# Substitutions in a nanobody against an NTF2 domain protein

The target is an NTF2 domain-containing protein from Aegilops tauschii subsp. strangulata, possibly just one domain of it.

Target sequence: MDGQGKEGGGGAGSECDVVGRAFVEYYYQTFDANRGALATLYGGTSVLSFEGHRVAGAEEIGLKLAQLPFEQCRHSICTIDCQPTPSFPGGILVFVSGNLQLAGEEHQLRFSQVIKKPISVTRPFAL

Starting nanobody: DVQLQASGGGSVQAGGSLRLSCVASQNILSFIFMGWYRQVPGSQRERVALITRSDTNYAGSVEGRFTISRDNAKNSIYLQMNNLKPEDSAVYYCRALGLSDYWGQGTQVTVSS

Modelled complex:
């Protein structure tokens, strides 16, 4: 299965990079514009982990995001690294880092996030 | 729910051109990506082209011959297919990934030698 036709990057690597970057842009644009809508990107088995604390499920994750102690913010992305995960269902891991500007604060915060998203990038849904 | 309506397929001689269209029932800027896939009988669907807010990506077999584009005002994406080869004959499907994974019904492209 593997190693077939190795455009290596073409299906898994470069497609993964394009899709992963698009997801990061969508995610943080949504976060900055309407963070309440982020809950719809999470499912019942989703987990958000922050500094050793885990929050599970779309509803609880949405509440956690809504309780963050700031109203307006802007994420500036510095790095994005993507890897495909060939597990079932197929997906991607995205490692992102950058700066977070909070309204009313002079200092930017550094942030990083690892996102696992079950997105089919090389195998259409209907096989 | 989201509906994707693909059109523009047909028959053409090798070396010819076709333009596929896919109209979405909602604002396409809300999708993470859209794209075109194709399938011949007995094979899995394969990626042809993807388009995001900032990038495009093509399968190696079509690069330089096919161009994906979009018109946000019409909630549509397009696939301009030039210098068509018999190997390009397939059913072409439009895809949109947003909160869910949406697929159109497909449009047949047949290239005769």
């Amino acid at each position: 299965m593997d190693g077939q036709g190795k455009e290596g990057g073409g299906g898994a690597g470069s497609e993964c990079d394009v899709v992963g970057r698009a997801f990061v842009e969508y995610y943080y644009q949504t976060f900055d514009a309407n963070r309440g809508a982020l809950a719809t990107l999470y499912g019942g088995t989703s987990v958000l982990s922050f500094e050793g604390h885990r929050v599970a499920g779309a509803e609880e994750i949405g509440l956690k995001l809504a309780q963050l102690p700031f109203e307006q913010c802007r994420h500036s992305i510095c790095t994005i690294d993507c890897q495909p995960t060939p597990s079932f269902p197929g997906g991607i891991l995205v490692f992102v880092s950058g700066n977070l500007q909070l309204a009313g604060e002079e200092h930017q915060l550094r942030f990083s996030q690892v996102i696992k998203k079950p997105i089919s990038v090389t195998r259409p849904f209907a096989l | 729910d989201v509906q994707l309506q693909a059109s523009g397929g047909g028959s053409v001689q090798a070396g010819g051109s076709l333009r596929l269209s896919c109209v979405a029932s909602q604002n396409i800027l809300s999708f993470i990506f859209m794209g075109w896939y194709r399938q011949v009988p007995g094979s899995q669907r394969e990626r042809v082209a993807l388009i995001t807010r900032s990038d495009t990506n093509y399968a190696g077999s079509v690069e330089g011959r096919f161009t994906i584009s979009r018109d946000n005002a019409k909630n549509s994406i397009y696939l301009q297919m030039n210098n068509l080869k018999p190997e390009d004959s397939a059913v072409y499907y439009c895809r949109a990934l947003g909160l869910s994974d949406y697929w159109g019904q497909g449009t047949q492209v047949t290239v005769s030698s």

The site centres on the target's helical stretch from S14 to Q29, with T40 and L41 and the segment around K117 to S120 alongside. It mixes nonpolar side chains (V18, V19, A22, F23) with charged ones (E15, R21, E25).

All structures and outcomes here are computer predictions, untested by experiment. Each variant is built on the running best and compared with it. Substitutions are always in the nanobody, which is numbered sequentially rather than by an antibody scheme.

## 1. F33L/R53K/S54T

F33 in CDR1 packs against the target's V19. In CDR2, R53 grazes target Y26 and Q29, and S54 hydrogen-bonds to E25. The variant ranks about level with the starting design, which stays the running best.

L33 still meets V19, suggesting that an aliphatic group can serve there. K53 only brushes Q29 and T54 has no stable contact. The pose shifts, losing framework contacts with target R123 and P124 at no evident net cost.

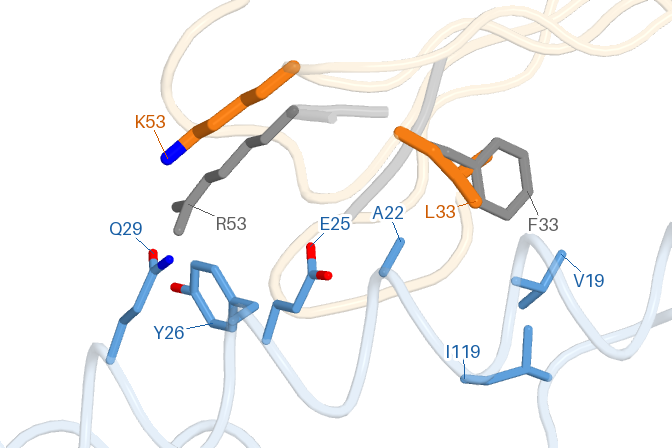
F33L and R53K near target V19, Y26 and Q29, with old side chains gray, new ones orange and target residues blue. Throughout, dashed lines are the polar contacts of just the one model drawn; the description keeps to bonds found in a majority of the models.

## 2. I32Y/T52F/R95S

I32 in CDR1 rests against target A22, F23 and Y26. T52 also touches A22, and R95 in CDR3 hydrogen-bonds to the backbone of target S120. These substitutions are predicted to weaken binding greatly.

No reliable pose emerges. The aromatic rings may crowd A22, and serine is probably too short to reach S120, but these effects cannot be separated.

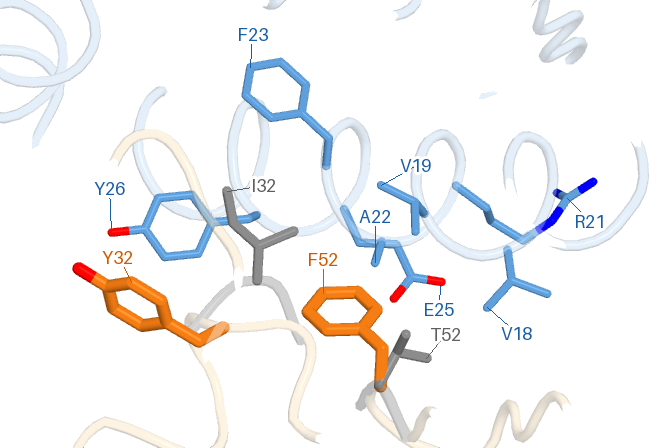
I32Y and T52F laid onto the earlier pose, near target A22, F23 and Y26.

## 3. S30A/L50H/R95K

S30 in CDR1 skims target Y26, L50 in CDR2 lies against E15, and R95 bonds to the S120 backbone. Predicted binding is essentially unchanged, and the starting design stays.

A30 still skims Y26. In a shifted pose, H50 packs on target V18 and K95 forms a salt bridge with E15. A long, positive side chain at 95 apparently can find another partner.

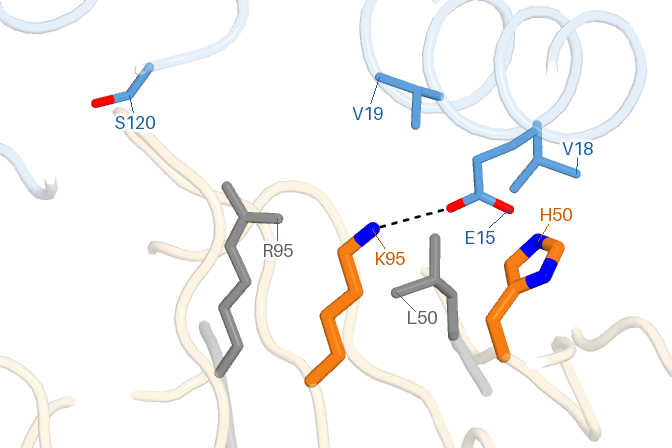
R95K and L50H with target E15, V18 and S120.

## 4. I32L/S54Y/R95N

The old residues are I32, against target A22, F23 and Y26; S54, bonded to E25; and R95, bonded to S120. This variant ranks far worse.

It cannot be placed with confidence. Losing the length and charge at 95 is a suspect shared with variant 2, though leucine's different branching or tyrosine's bulk could also matter.

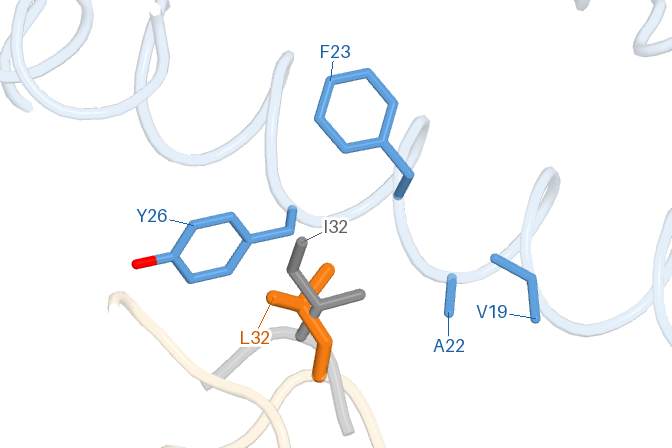
I32L beside target A22, F23 and Y26.

## 5. S30D/N57L/L99P

S30 lightly touches target Y26, N57 in CDR2 packs on V18, and L99 in CDR3 packs on T40. Together the substitutions are predicted to strengthen binding, and this variant becomes the running best.

D30 remains peripheral, L57 lies against target E15, and P99 brushes Y26, T40 and L41. The pose shifts, bringing nanobody D55 onto V18 while Y37, Q44 and L97 lose contacts. Leucine may cover the nonpolar stem of E15 and proline may stiffen CDR3, but neither is tested alone.

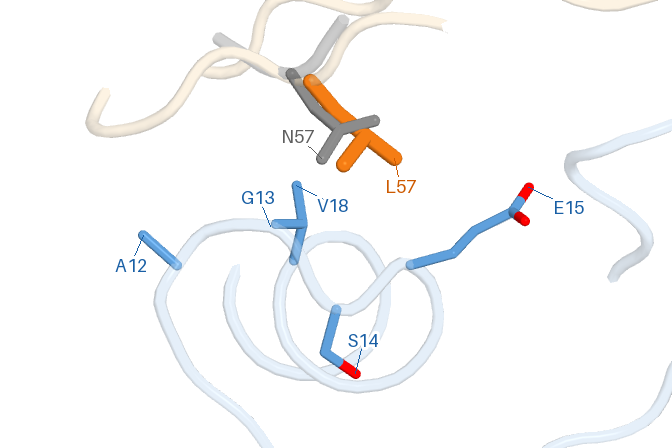
N57L near target S14, E15 and V18.

## 6. L50E/T52F/T56I

Within CDR2, L50 now just reaches target V19, T52 packs on A22, and T56 has no stable contact. The ranking falls sharply.

No trustworthy pose is found. T52F recurs from variant 2, consistent with limited room by A22, while E50 may bring an unwelcome negative charge near target E15.

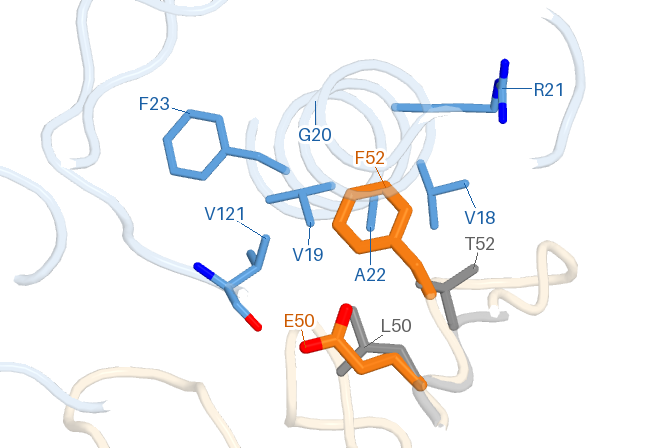
T52F and L50E laid onto the earlier pose, near target V19 and A22.

## 7. F33M/R53Q/D101Q

F33 packs on target V19 and V121, R53 grazes E25 and Q29, and D101 in CDR3 grazes F125. The variant ranks worse.

The pose shifts, leaving M33 and Q53 without stable contacts and Q101 just touching target S120. Lost nonpolar packing at 33 is a plausible cause.

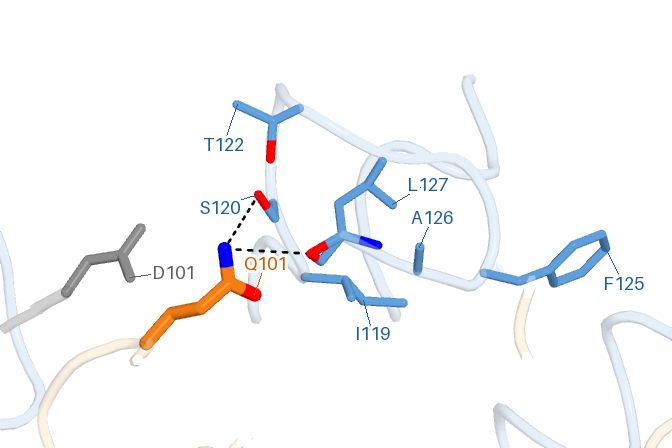
D101Q near target S120 and F125.

## 8. F31W/R95S/P99T

F31 in CDR1 brushes target Y26, R95 bonds to the S120 backbone, and P99 lightly meets Y26, T40 and L41. Predicted binding is much weaker.

The model gives no dependable pose. Every variant with a short, neutral residue at 95 has ended this way, which suggests that reach or charge matters, although other substitutions always accompany it.

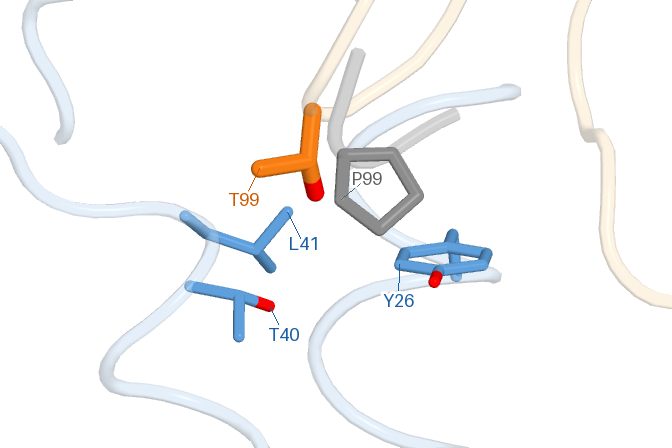
P99T laid onto the earlier pose, near target Y26, T40 and L41.

## 9. F33Y/T52K/R53L

F33 sits on target V19 and V121, T52 sits on A22, and R53 skims E25 and Q29. The combination is predicted to weaken binding.

The nanobody adopts a different pose, with Y33 against target R21 and A22, K52 salt-bridged to E25, and L53 out of steady contact. The new charge pair apparently does not repay the loss of the original packing.

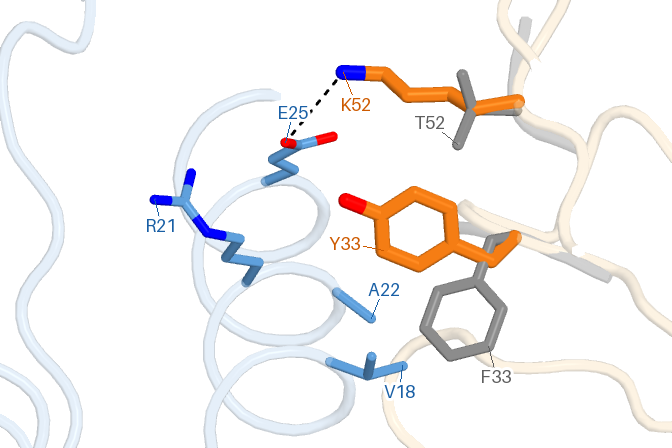
F33Y and T52K near target R21, A22 and E25, with the old binder laid onto the new pose.

## 10. D30R/L57N/P99T

D30 grazes target Y26, L57 packs on E15, and P99 brushes Y26, T40 and L41. This variant ranks below the running best.

In a shifted pose, R30 still grazes Y26, N57 packs on E15 and T99 packs on T40. These similar contacts do not explain the decline, though the substitutions remove all three residues introduced in variant 5.

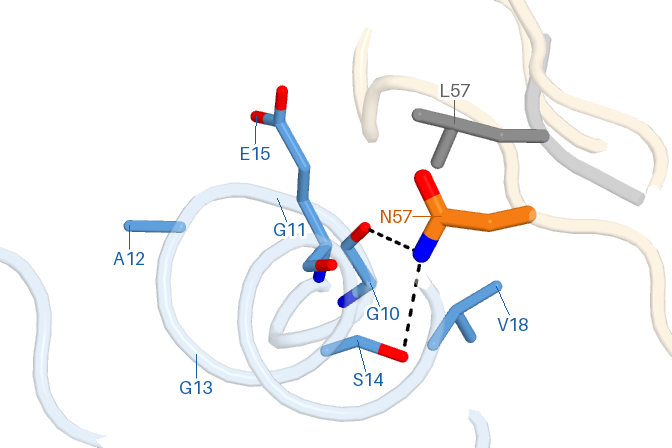
L57N beside target E15 and V18.

## 11. L50V/S54E/T56F

L50 lightly contacts target V19, S54 lightly contacts R21 and E25, and T56 has no steady partner. Binding is predicted to weaken.

The pose shifts, and neither V50 nor F56 holds a contact. E54 lands close to target E25, where repulsion between the carboxylates is a likely cost.

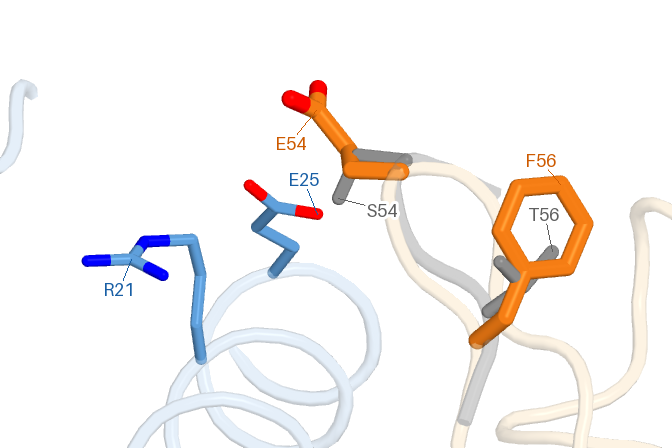
S54E and T56F with target R21 and E25.

## 12. R53D/L57D/P99G

R53 skims target E25 and Q29, L57 lies against E15, and P99 skims Y26, T40 and L41. The result is a worse ranking.

D53 has no stable contact, D57 meets target V18, and G99 grazes T40 and K117. The shifted pose gains contacts through nanobody F33 and Y37 but loses others, including the salt bridge from framework R47 to E15. Added negative charge probably suits this acidic helix poorly, and glycine may loosen CDR3.

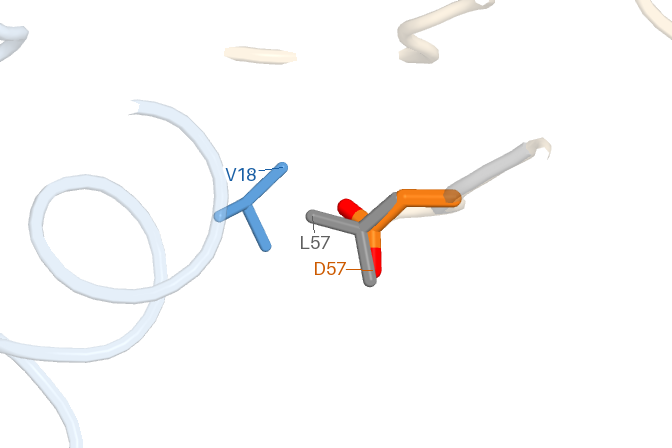
L57D near target V18, with the old binder laid onto the new pose.

## 13. R53K/S54T/D55F

R53 grazes target E25 and Q29, and S54 grazes R21 and E25. D55 packs on V18 and forms a salt bridge with R21. The variant ranks worse.

K53 loses contact, T54 hydrogen-bonds to E25, and F55 lies against A22 and E25 in a shifted pose. R53K and S54T were tolerated in variant 1, on the starting design, so suspicion falls on the lost salt bridge at 55.

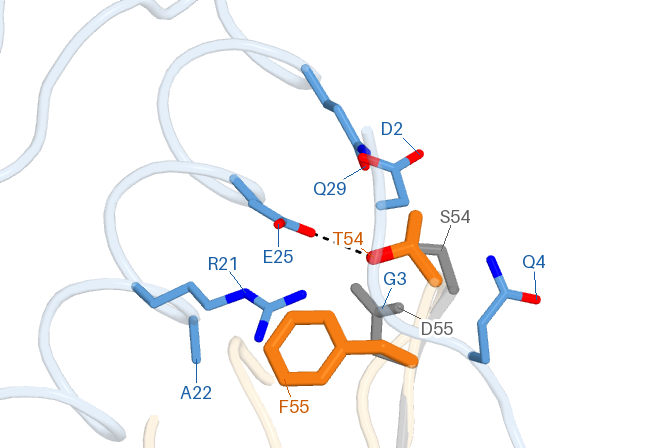
D55F and S54T near target R21, A22 and E25, with the old binder laid onto the new pose.

## 14. D30L/F33T/S54E

D30 brushes target Y26, F33 packs on V19 and V121, and S54 is at the edge of R21 and E25. These changes are predicted to weaken binding.

L30 remains marginal, while the smaller T33 only grazes target A22. E54 presses against E25, so both lost packing and charge repulsion may contribute.

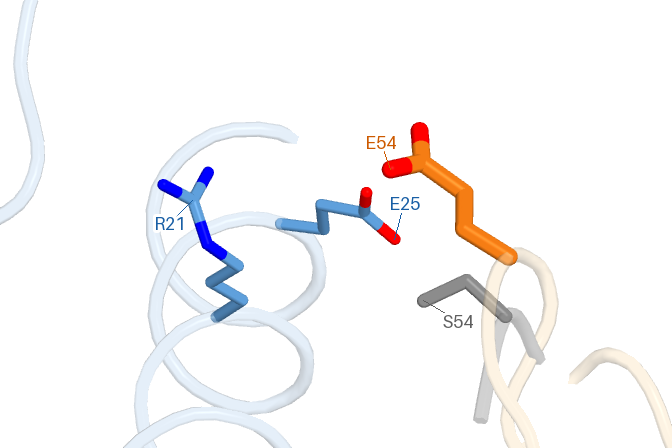
S54E beside target R21 and E25.

## 15. R53Q/S54Y/P99Y

All three old residues make glancing contacts with the target: R53 with E25 and Q29, S54 with R21 and E25, and P99 with Y26, T40 and L41. The variant ranks much worse.

The pose shifts and Q53 loses touch, while Y54 packs on R21 and E25 and Y99 packs on T40. These contacts do not account for so large a drop, though S54Y also appears in the poorly ranked variant 4.

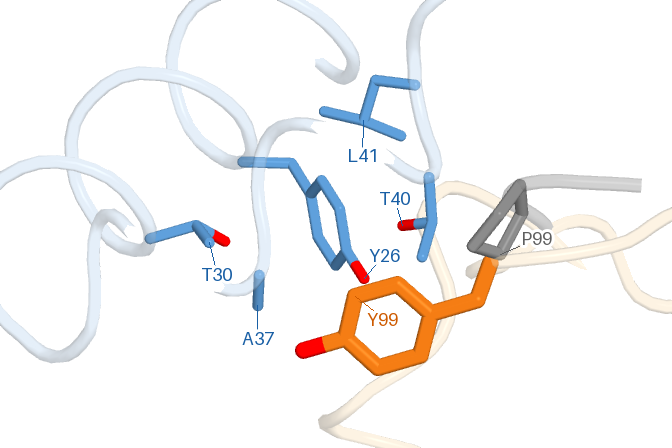
P99Y near target Y26, T40 and L41.

## 16. F33P/L50A/L97I

F33 covers target V19 and V121, L50 just reaches V19, and L97 in CDR3 has no stable contact. A large loss of binding is predicted.

No convincing pose remains. Shrinking both residues that face V19 probably strips away nonpolar contact, and proline may also distort the nanobody's backbone.

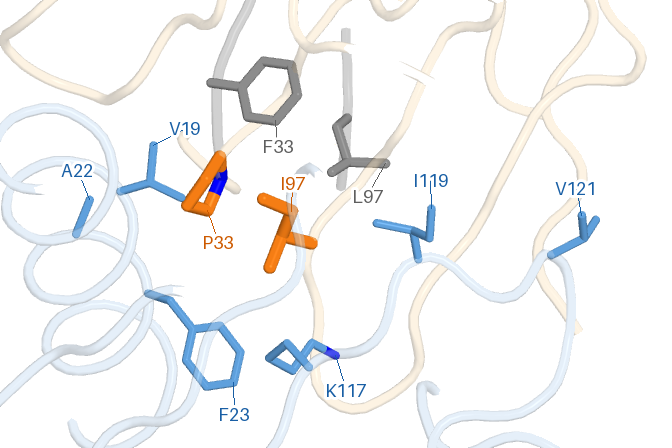
F33P and L97I near target V19, K117 and V121.

## 17. S54R/D55E/L97N

S54 skims target R21 and E25, D55 packs on V18 and pairs with R21, and L97 has no steady partner. The variant ranks better and becomes the running best.

R54 packs against target E25 and forms a salt bridge with it, E55 keeps both aspartate contacts, and N97 hydrogen-bonds to K117. A pose shift brings nanobody L50 onto E15, L57 onto V18 and P99 onto L41. Complementary charges facing R21 and E25 offer a likely explanation, although the three substitutions share the credit.

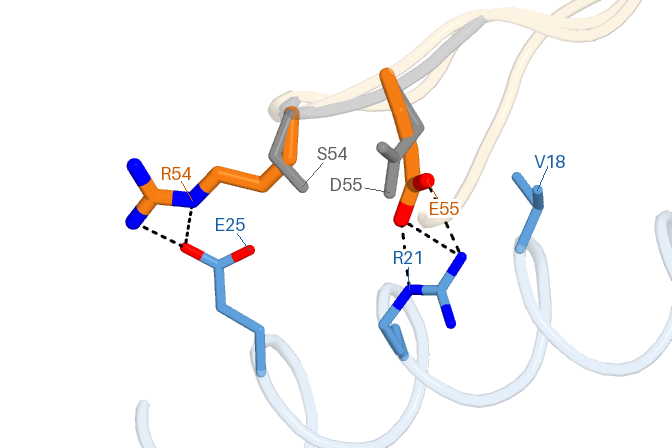
D55E and S54R with target V18, R21 and E25, with the old binder laid onto the new pose.

## 18. R54L/L57A/P99Q

R54 is salt-bridged to target E25, L57 packs on G10, E15 and V18, and P99 packs on T40 and L41. The substitutions are predicted to weaken binding.

In a shifted pose, L54 packs on R21 and E25, A57 retains only V18, and Q99 grazes T40. Nanobody R53 takes over the salt bridge to E25, so reduced packing at 57 and 99 may matter as much as the lost arginine.

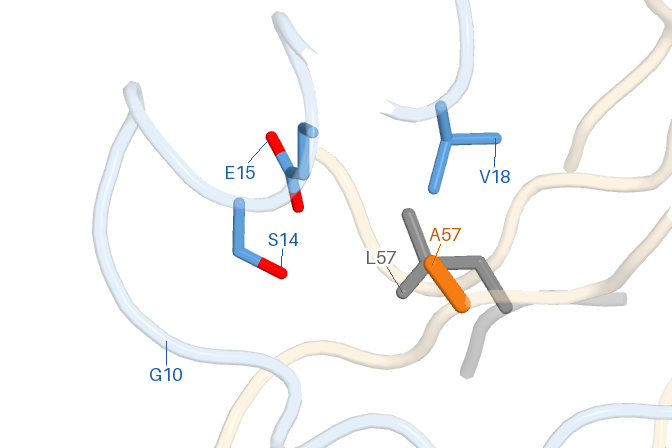
L57A near target G10, E15 and V18.

## What this target wants from a binder

The best design overall is variant 17, which carries S30D/S54R/D55E/N57L/L97N/L99P. It ranks far better than the start, and its interface is predicted with moderate confidence.

Final sequence: DVQLQASGGGSVQAGGSLRLSCVASQNILDFIFMGWYRQVPGSQRERVALITRRETLYAGSVEGRFTISRDNAKNSIYLQMNNLKPEDSAVYYCRANGPSDYWGQGTQVTVSS

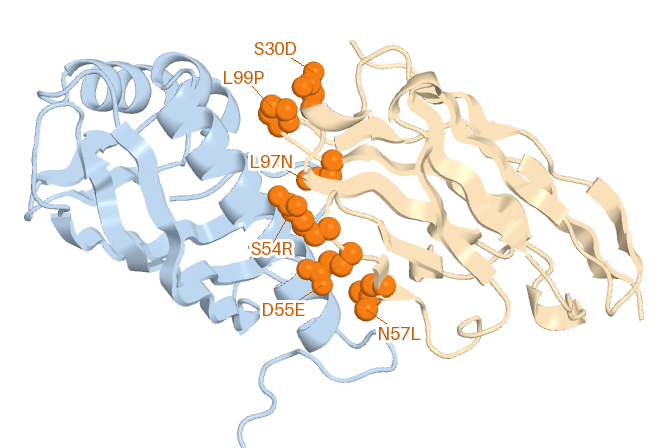
The final complex, with the target pale blue, the binder pale orange and side chains that differ from the start as orange spheres.

Because substitutions always come in groups, preferences at single positions are inferences. The predictions favor close packing along the target helix: I32 against A22, F23 and Y26, phenylalanine or perhaps leucine at 33 against V19, and a small residue such as T52 against A22. Leucines at 50 and 57 cover target E15, with L57 also reaching G10 and V18. In CDR3, P99 suits target T40 and L41.

Around that core, the predictions favor matched polar partners: nanobody R47 with target E15, R54 with E25, an acidic residue at 55 with R21, R53 with Q29 and N97 with K117. Arginine or lysine at 95 also seems worth keeping, although R95 is not among the final design's main contacts.

The predictions disfavor negative charge at 54, aromatic bulk at 52 or 54, short neutral residues at 95, small side chains at 33 or 50, and replacement of I32, L57 or P99 with the alternatives tried.